Researcher: The target is a calcium-binding protein from Pseudomonas, possibly just one domain of it.

Target sequence: MASTVKQIKFADGLVFDVGQVQSRIITQGTNGNDQITGSLSADVIKGGAGADALSGDGGNDQLYGEEGDDLLYGNDGDDLIDGGAGNDSLFGGAGADTFRFGKGYGTDLIGSADVESNRLDTADPIDIQSSEVTFSRVSDDLVINLTNSNDKLTISYFFQPWCIGQHSKADQICRWPGL

Starting nanobody sequence: EVQLLESGGGLVQAGDSLRLSCAASGRTRGILAIGWFRQAPGKEREFVAAILLAGIKTYYADSVKGRFTISRDNAKNTVYLQMNSLKPEDTAIYYCAAIVYDYSDYPSDPDYYQYWGQGTQVTVSS

Folding the sequences together gives this model.
């Protein structure tokens, strides 16, 4: 930020510096298809309606796709990733990320697990009891289905270790995602 | 699984432009990034450009910066490489590739790409 304003003082005595203001900014997309990349600080990004592509970049971000078929990538940091309604594709990146889904969220996909991170990602079903879900395996994916609805969350490659370097046998590196 | 199909290659004169396309099919919702690599006869495959499909983040090899532009359409199934001011040194088979597994911050390493296209020949004559 290349601003000359360094702080904001409020009537209740609170003073926000540049970092405190940045952490409170909500970046709002339009009703059209948006492409939004956050900063290296904590961001709150909302895509709005339409098919949006959101990246948090660095920092601990909150990404909300809202309506439409969205693509969300947390990148570095411990991110909250909420696709919203529609059929969303969700990627955590490095760090310990939280993926929300719930009733009315449609068909969402978690597309990857961290390759070089030793942190654990979490699926966070909002207001859903364990009795309201069933689990199935489709190929190497775990599918979490909500009973009595068409909502589901697919966790890609849950049952198969990932192998990096597959273009050369000597360079193959395998990691077990999701276990 | 992901299938990638390159198109748009051909024979052109130095200074000309070409646009390559990488069409993805199959499990396209699981693709995090698309990259372009090239291989001239007798040389190793080298990085050209990559695009992260979430947000707006692109990466270029130094040898192509300012001349090549990677982009995608709104459907997220096709990635383009616009190649301007082509030189004979750009002659190669061009491959697109996909990252479907979360990667480190360095998309220039071909070892992080799990799926590869068949390649399209680009030949630039003097």
């Amino acid at each position: 930020m290349a601003s000359t304003v360094k702080q904001i003082k409020f009537a209740d005595g609170l003073v926000f510096d540049v970092g405190q203001v940045q952490s409170r900014i909500i970046t709002q997309g339009t009703n059209g298809n948006d492409q939004i990349t956050g900063s290296l600080s904590a961001d709150v990004i909302k895509g709005g309606a339409g098919a949006d592509a959101l990246s948090g970049d660095g920092g601990n971000d909150q990404l909300y796709g809202e309506e439409g078929d969205d693509l969300l990538y947390g990148n570095d940091g411990d991110d909250l990733i909420d696709g919203g309604a529609g059929n969303d594709s969700l990627f955590g990146g490095a760090g310990a990320d939280t993926f929300r889904f719930g009733k009315g969220y449609g068909t969402d996909l978690i597309g990857s697990a961290d390759v070089e991170s030793n942190r654990l990602d979490t699926a966070d079903p909002i207001d859903i009891q364990s009795s309201e879900v069933t689990f199935s395996r489709v190929s190497d994916d775990l599918v979490i289905n909500l009973t009595n609805s068409n909502d589901k969350l697919t966790i890609s490659y849950f049952f198969q270790p990932w192998c990096i370097g597959q273009h050369s046998k000597a360079d193959q590196i395998c990691r077990w995602p999701g276990l | 699984e992901v299938q990638l199909l390159e198109s748009g290659g051909g024979l052109v004169q130095a200074g000309d432009s070409l646009r390559l396309s990488c069409a993805a099919s199959g499990r396209t919702r699981g693709i995090l990034a698309i990259g372009w690599f090239r291989q001239a006869p007798g040389k190793e495959r080298e990085f050209v450009a990559a695009i992260l499909l979430a947000g707006i983040k692109t990466y270029y090899a130094d040898s192509v910066k300012g001349r090549f532009t990677i982009s995608r359409d709104n459907a997220k199934n096709t990635v383009y490489l616009q190649m301007n001011s082509l030189k004979p040194e750009d002659t190669a088979i061009y491959y697109c590739a996909a990252i479907v597994y979360d990667y480190s911050d360095y998309p220039s390493d071909p070892d992080y790409y799990q799926y590869w296209g068949q390649g399209t020949q680009v030949t630039v004559s003097s």

What is the site like?

Modeller: It spans strands and loops, with the target's Tyr73, Phe91 and Tyr157 offering aromatic surfaces and its Asp57 and Asp141 negative charges. Numbering is sequential along each chain, not by an antibody scheme. All structures and binding changes here are computed, not measured.

Researcher: Each candidate is compared with the parent sequence, the best design so far. Could the binder's Leu32 to Ile, in CDR1, boost binding?

Modeller: No, it likely reduces binding greatly. Leu32 rests against the target's Tyr73 and Phe91, whereas the candidate has no reliable pose. Isoleucine is equally greasy but branches next to the backbone, so shape probably matters here.

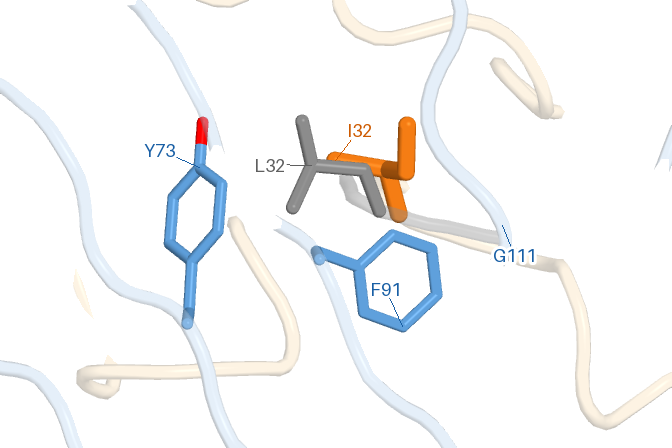
Leu32 to Ile near the target's Tyr73 and Phe91, with the old side chain gray, the new one orange and target residues blue. The close-ups each come from a single predicted structure, whose polar contacts are dashed; a bond that most other predictions lack is treated as absent in the text.

Researcher: Are Gly55 to Asp in CDR2, with Ser104 to Gly and Asp111 to Tyr in CDR3, likely to make the binder stickier?

Modeller: No, likely far less sticky, with no dependable pose. In the parent, Gly55 skims the target's strands around Thr37 and Ala53, Ser104 grazes its Glu116, and Asp111 hydrogen-bonds to its His167. Crowding at position 55 or losing that bond could be responsible.

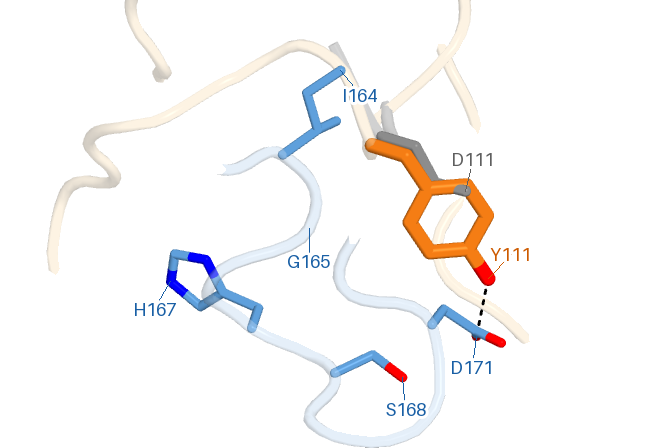
Asp111 to Tyr near the target's Ile164, His167 and Ser168.

Researcher: Does Gln114 to Tyr, in CDR3, give better affinity than the parent has?

Modeller: No, predicted affinity is about equal. Gln114 lies against the target's Trp162, while tyrosine only brushes its Gln166. The binder's Tyr112 takes up contact with Trp162, perhaps compensating. The parent stays.

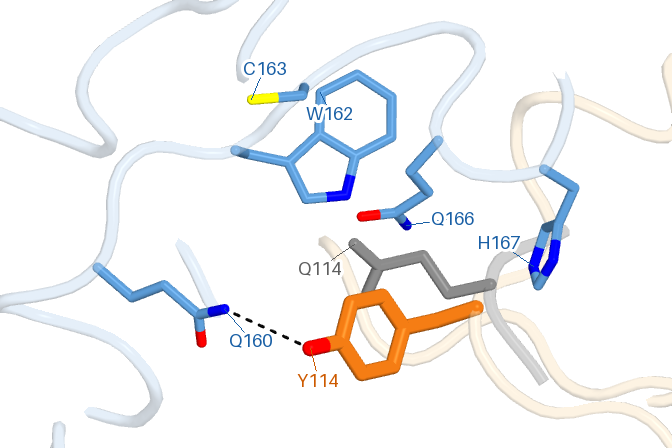
Gln114 to Tyr near the target's Trp162 and Gln166.

Researcher: How's binding affected by Ile31 to Val, in CDR1?

Modeller: It isn't, really, in the prediction. Either side chain only grazes the target's Phe91, so trimming a carbon probably costs little. Ile31 is kept.

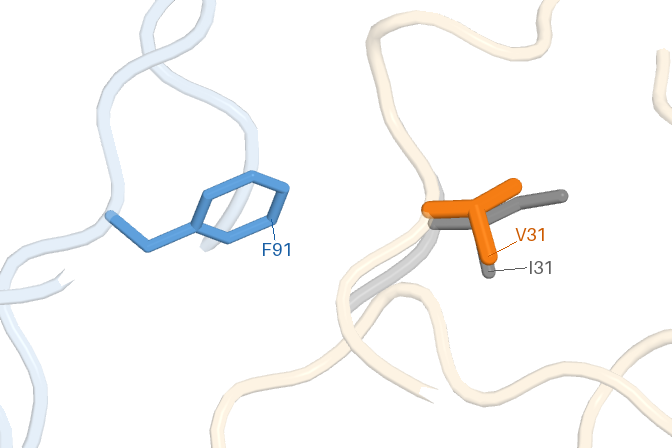
Ile31 to Val beside the target's Phe91.

Researcher: Is the candidate with Leu52 to Ile and Ile56 to Thr, both in CDR2, going to bind worse?

Modeller: No, it is predicted to bind better. Position 52 still leans on the target's Tyr73. Thr56 keeps isoleucine's contact with the target's Gln35 and its backbone hydrogen bond to Thr37, and adds a side-chain bond to Thr37. A hydroxyl plausibly suits this polar strand, though neither mutation is tested alone. Both enter the parent sequence.

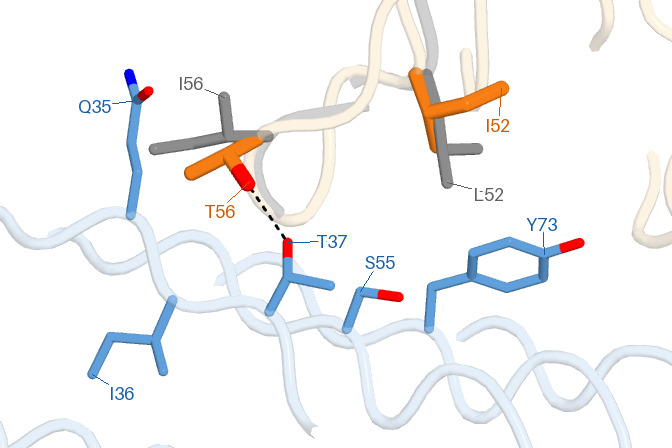
Ile56 to Thr and Leu52 to Ile near the target's Gln35, Thr37 and Tyr73.

Researcher: Could Arg27 to Glu and Leu32 to Phe in CDR1, with Val100 to Met in CDR3, boost binding?

Modeller: No, they likely reduce it. Arg27 has a salt bridge to the target's Asp141 and a hydrogen bond to its Ser156; glutamate, which Asp141 should repel, finds no lasting partner. Phe32 still meets the target's Tyr73 and Phe91, but Met100 gives up valine's contact with its Tyr157. The pose also shifts, loosening CDR2's hold, so the charge reversal is only one suspect.

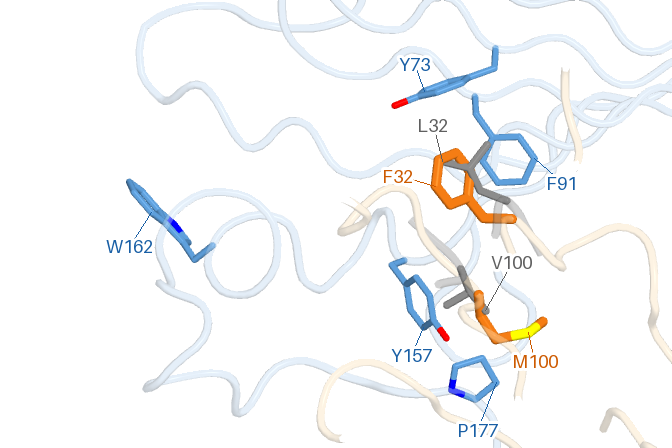
Leu32 to Phe and Val100 to Met near the target's Tyr73, Phe91 and Tyr157.

Researcher: Are Arg27 to Tyr, with Tyr101 to Glu and Asp102 to Glu in CDR3, likely to make it stickier?

Modeller: No, likely much less sticky, and the pose is uncertain. Tyrosine cannot replace Arg27's salt bridge. In the parent, Tyr101 lies against the target's Ser112 and Arg175, and Asp102 hydrogen-bonds to the backbone of its Gly93. Asp102 is already near the target's Asp114, so more negative charge in this loop may be unwelcome.

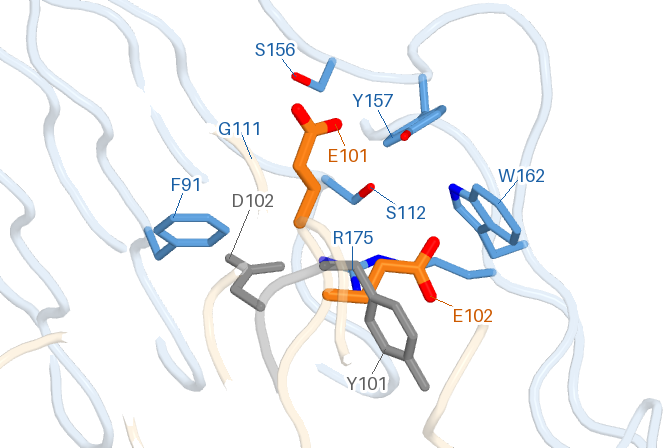
Asp102 to Glu and Tyr101 to Glu, laid onto the parent's pose, near the target's Phe91, Ser112 and Arg175.

Researcher: Does Gly30 to Asn, in CDR1, give better affinity?

Modeller: Yes, better predicted affinity. Glycine hardly reaches the target's Phe91 and Leu109, whereas asparagine settles against Leu109 and hydrogen-bonds to the target's Ser156. The binder's Arg27 loses its own bond to Ser156, but its Arg29 gains contact with Leu109. The small amide seems to fill unused space while offering a polar partner. Asn30 is carried forward.

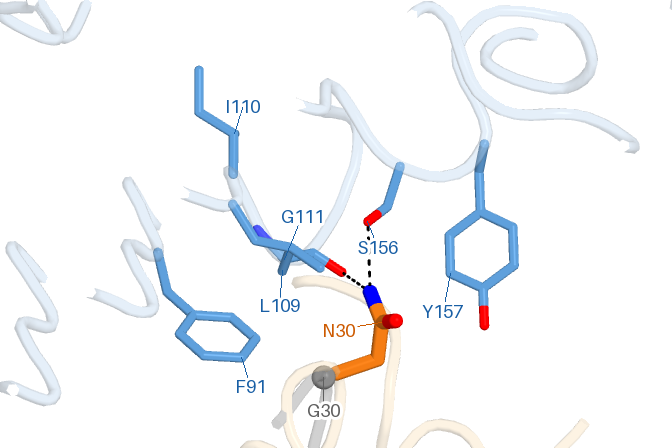
Gly30 to Asn near the target's Leu109, Ser156 and Tyr157.

Researcher: How's binding affected by Gly55 to Gln with Asp102 to Val?

Modeller: Very negatively, in the prediction, with no trustworthy pose. Gly55 pairs backbone to backbone with the target's Ala53, an approach that a side chain might obstruct. Valine also lacks the carboxylate with which Asp102 hydrogen-bonds to the target's Gly93. Either could matter.

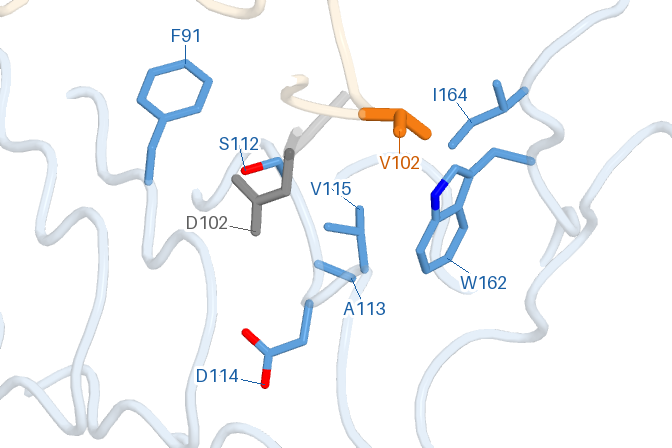
Asp102 to Val near the target's Phe91, Ser112 and Asp114.

Researcher: Is the candidate with Ala54 to Glu in CDR2, plus Tyr103 to Arg and Tyr113 to Arg in CDR3, going to bind worse?

Modeller: Yes, far worse by prediction, without a convincing pose. Ala54 nestles against the target's Leu71 and Tyr73, probably a poor place for a long, charged side chain. Tyr103 only brushes Tyr73 and Tyr113 has no persistent contact, but the arginines could still contribute to the loss.

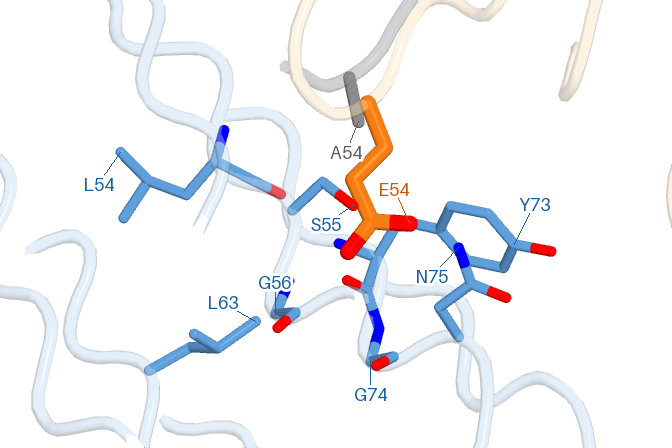
Ala54 to Glu, laid onto the parent's pose, near the target's Ser55, Tyr73 and Asn75.

Researcher: Could Tyr101 to Leu, Asp111 to Lys and Tyr113 to Phe, all in CDR3, boost binding?

Modeller: Yes, they likely boost it. Tyr101 by now only skims the target's Ser112 and Tyr157, while leucine fits against its Ala113 and Tyr157. Lys111 drops aspartate's contact with the target's Ser168, and position 113 stays uninvolved. Elsewhere, the binder's Asn30 reaches Tyr157, and its Asp105 no longer sits near the target's like-charged Asp76. Better hydrophobic fit is plausible, but the credit belongs to the group, and all three are kept.

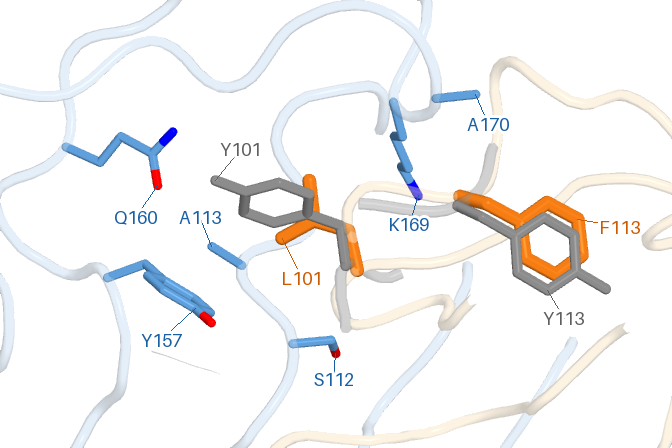
Tyr101 to Leu and Tyr113 to Phe, with the target's Ala113, Tyr157 and Lys169.

Researcher: Is Thr56 to Gly likely to make it stickier?

Modeller: No, likely less sticky. Glycine retains only a faint touch on the target's Gln35 and Thr37, losing threonine's packing and hydrogen bonding. The binder's Lys57 lets go of Thr37, and its framework Arg72 of Gln35. A new backbone bond from the binder's Gly55 to Thr37 apparently cannot compensate, suggesting that the side chain at 56 steadies its neighbours.

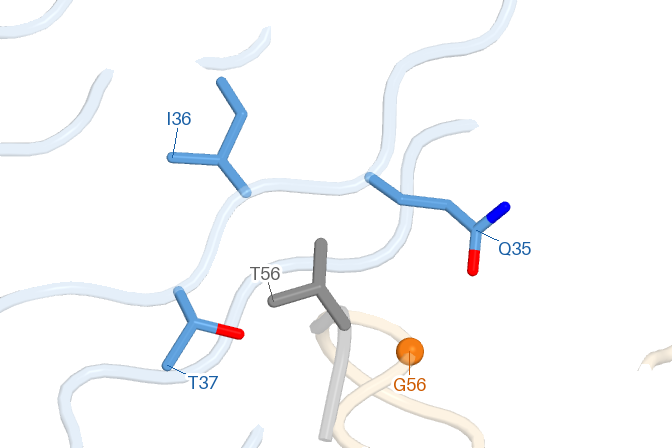
Thr56 to Gly beside the target's Gln35, Ile36 and Thr37.

Researcher: Do Asp102 to Gly, Tyr112 to Phe and Phe113 to Leu, in CDR3, give better affinity?

Modeller: No, poorer predicted affinity. Asp102 now hydrogen-bonds to the target's Tyr73 and the backbone of its Ala94; glycine instead makes a backbone bond to its Ser112. Phe112 gains contact with the target's Ile164 and Ile173, and position 113 remains uninvolved. The binder's Tyr103 also leaves Tyr73, so losses around that ring may outweigh the new packing.

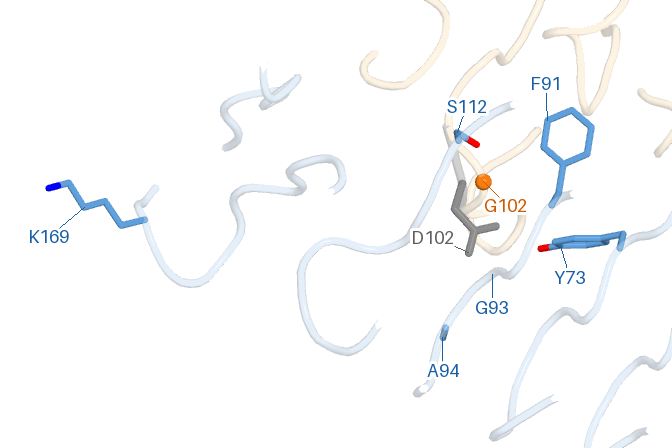
Asp102 to Gly near the target's Tyr73, Ala94 and Ser112.

Researcher: How's binding affected by Leu53 to Ile in CDR2, with Leu101 to Val and Tyr103 to Asp?

Modeller: Negatively, as modelled. Position 53 grazes the target's Ala53 and Leu71 either way. The shorter Val101 trades the target's Ala113 and Tyr157 for its Trp162 and Ile164, and Asp103 abandons tyrosine's contact with its Tyr73. The binder's Asn30 and Arg72 lose contacts too. CDR3 seems less well seated away from those tyrosines.

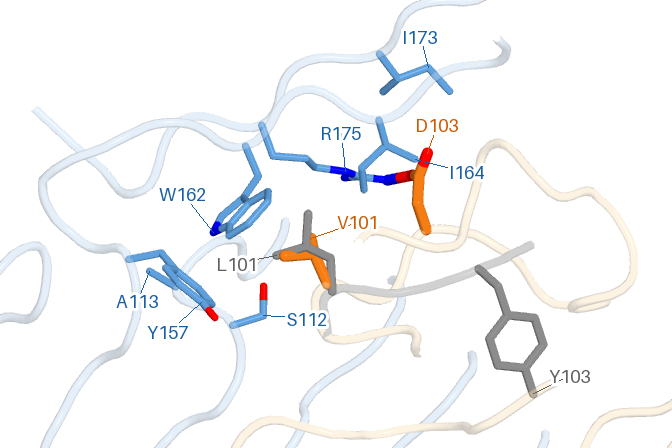
Leu101 to Val and Tyr103 to Asp near the target's Tyr157, Trp162 and Ile164.

Researcher: Is the candidate with Arg29 to Tyr and Ile31 to Leu in CDR1, plus Tyr115 to Trp in CDR3, going to bind worse?

Modeller: Yes, it is expected to bind far worse, and no pose is reliable. Arg29 lies along the target's Asn87 and Leu109, hydrogen-bonding to its Ser89 and the backbones of its Asp88 and Thr107. Tyrosine can hardly reproduce that network. Ile31 and Tyr115 only brush the target, making Arg29 the likeliest cause, though it is not isolated.

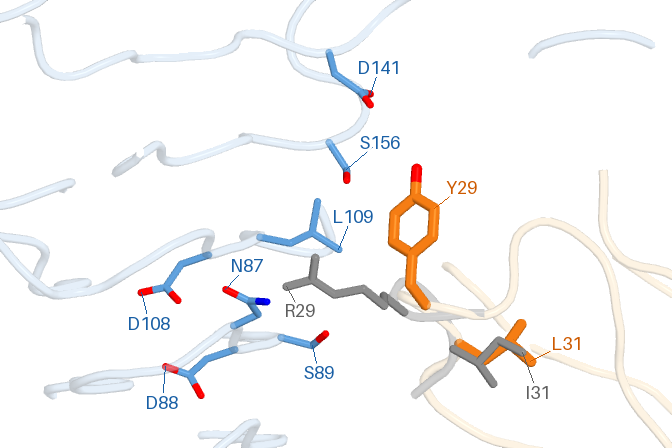
Arg29 to Tyr and Ile31 to Leu near the target's Asn87, Asp88, Ser89 and Leu109.

Researcher: Which design is best overall?

Modeller: The one carrying Gly30 to Asn, Leu52 to Ile, Ile56 to Thr, Tyr101 to Leu, Asp111 to Lys and Tyr113 to Phe. It is predicted to bind far better than the start, with a confidently modelled interface.

Final sequence: EVQLLESGGGLVQAGDSLRLSCAASGRTRNILAIGWFRQAPGKEREFVAAIILAGTKTYYADSVKGRFTISRDNAKNTVYLQMNSLKPEDTAIYYCAAIVLDYSDYPSDPKYFQYWGQGTQVTVSS

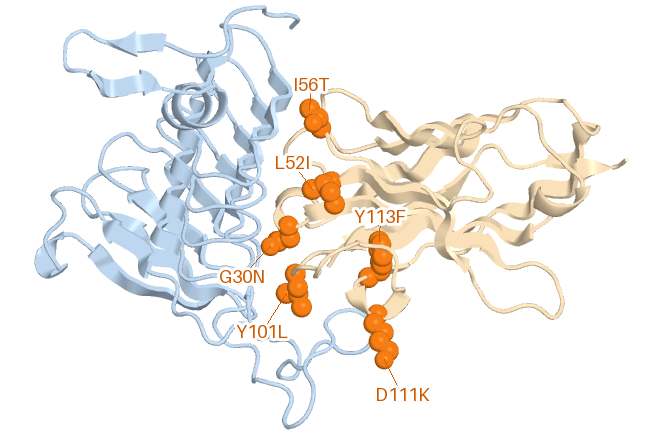
The whole final complex, with the target pale blue, the binder pale orange and side chains that differ from the start as orange spheres.

Researcher: So what does this target want from a binder?

Modeller: In CDR1, the predictions favor Arg27 opposite the target's Asp141, Arg29 for its hydrogen-bond network, Asn30 beside the target's Ser156, and Leu32 against its Tyr73 and Phe91. In CDR2, they favor compact hydrophobic residues at 52 and 54, glycine at 55, threonine at 56 and Lys57 paired with the target's Asp57. In CDR3, they favor Val100 and Leu101 on the target's Tyr157, with Asp102 and Tyr103 on its Tyr73.

Single mutations argue against isoleucine at 32 and glycine at 56. Less certainly, since the evidence comes from combinations, the predictions discourage replacing either arginine or Asp102, adding a side chain at 55, or putting charge at 54 or 103.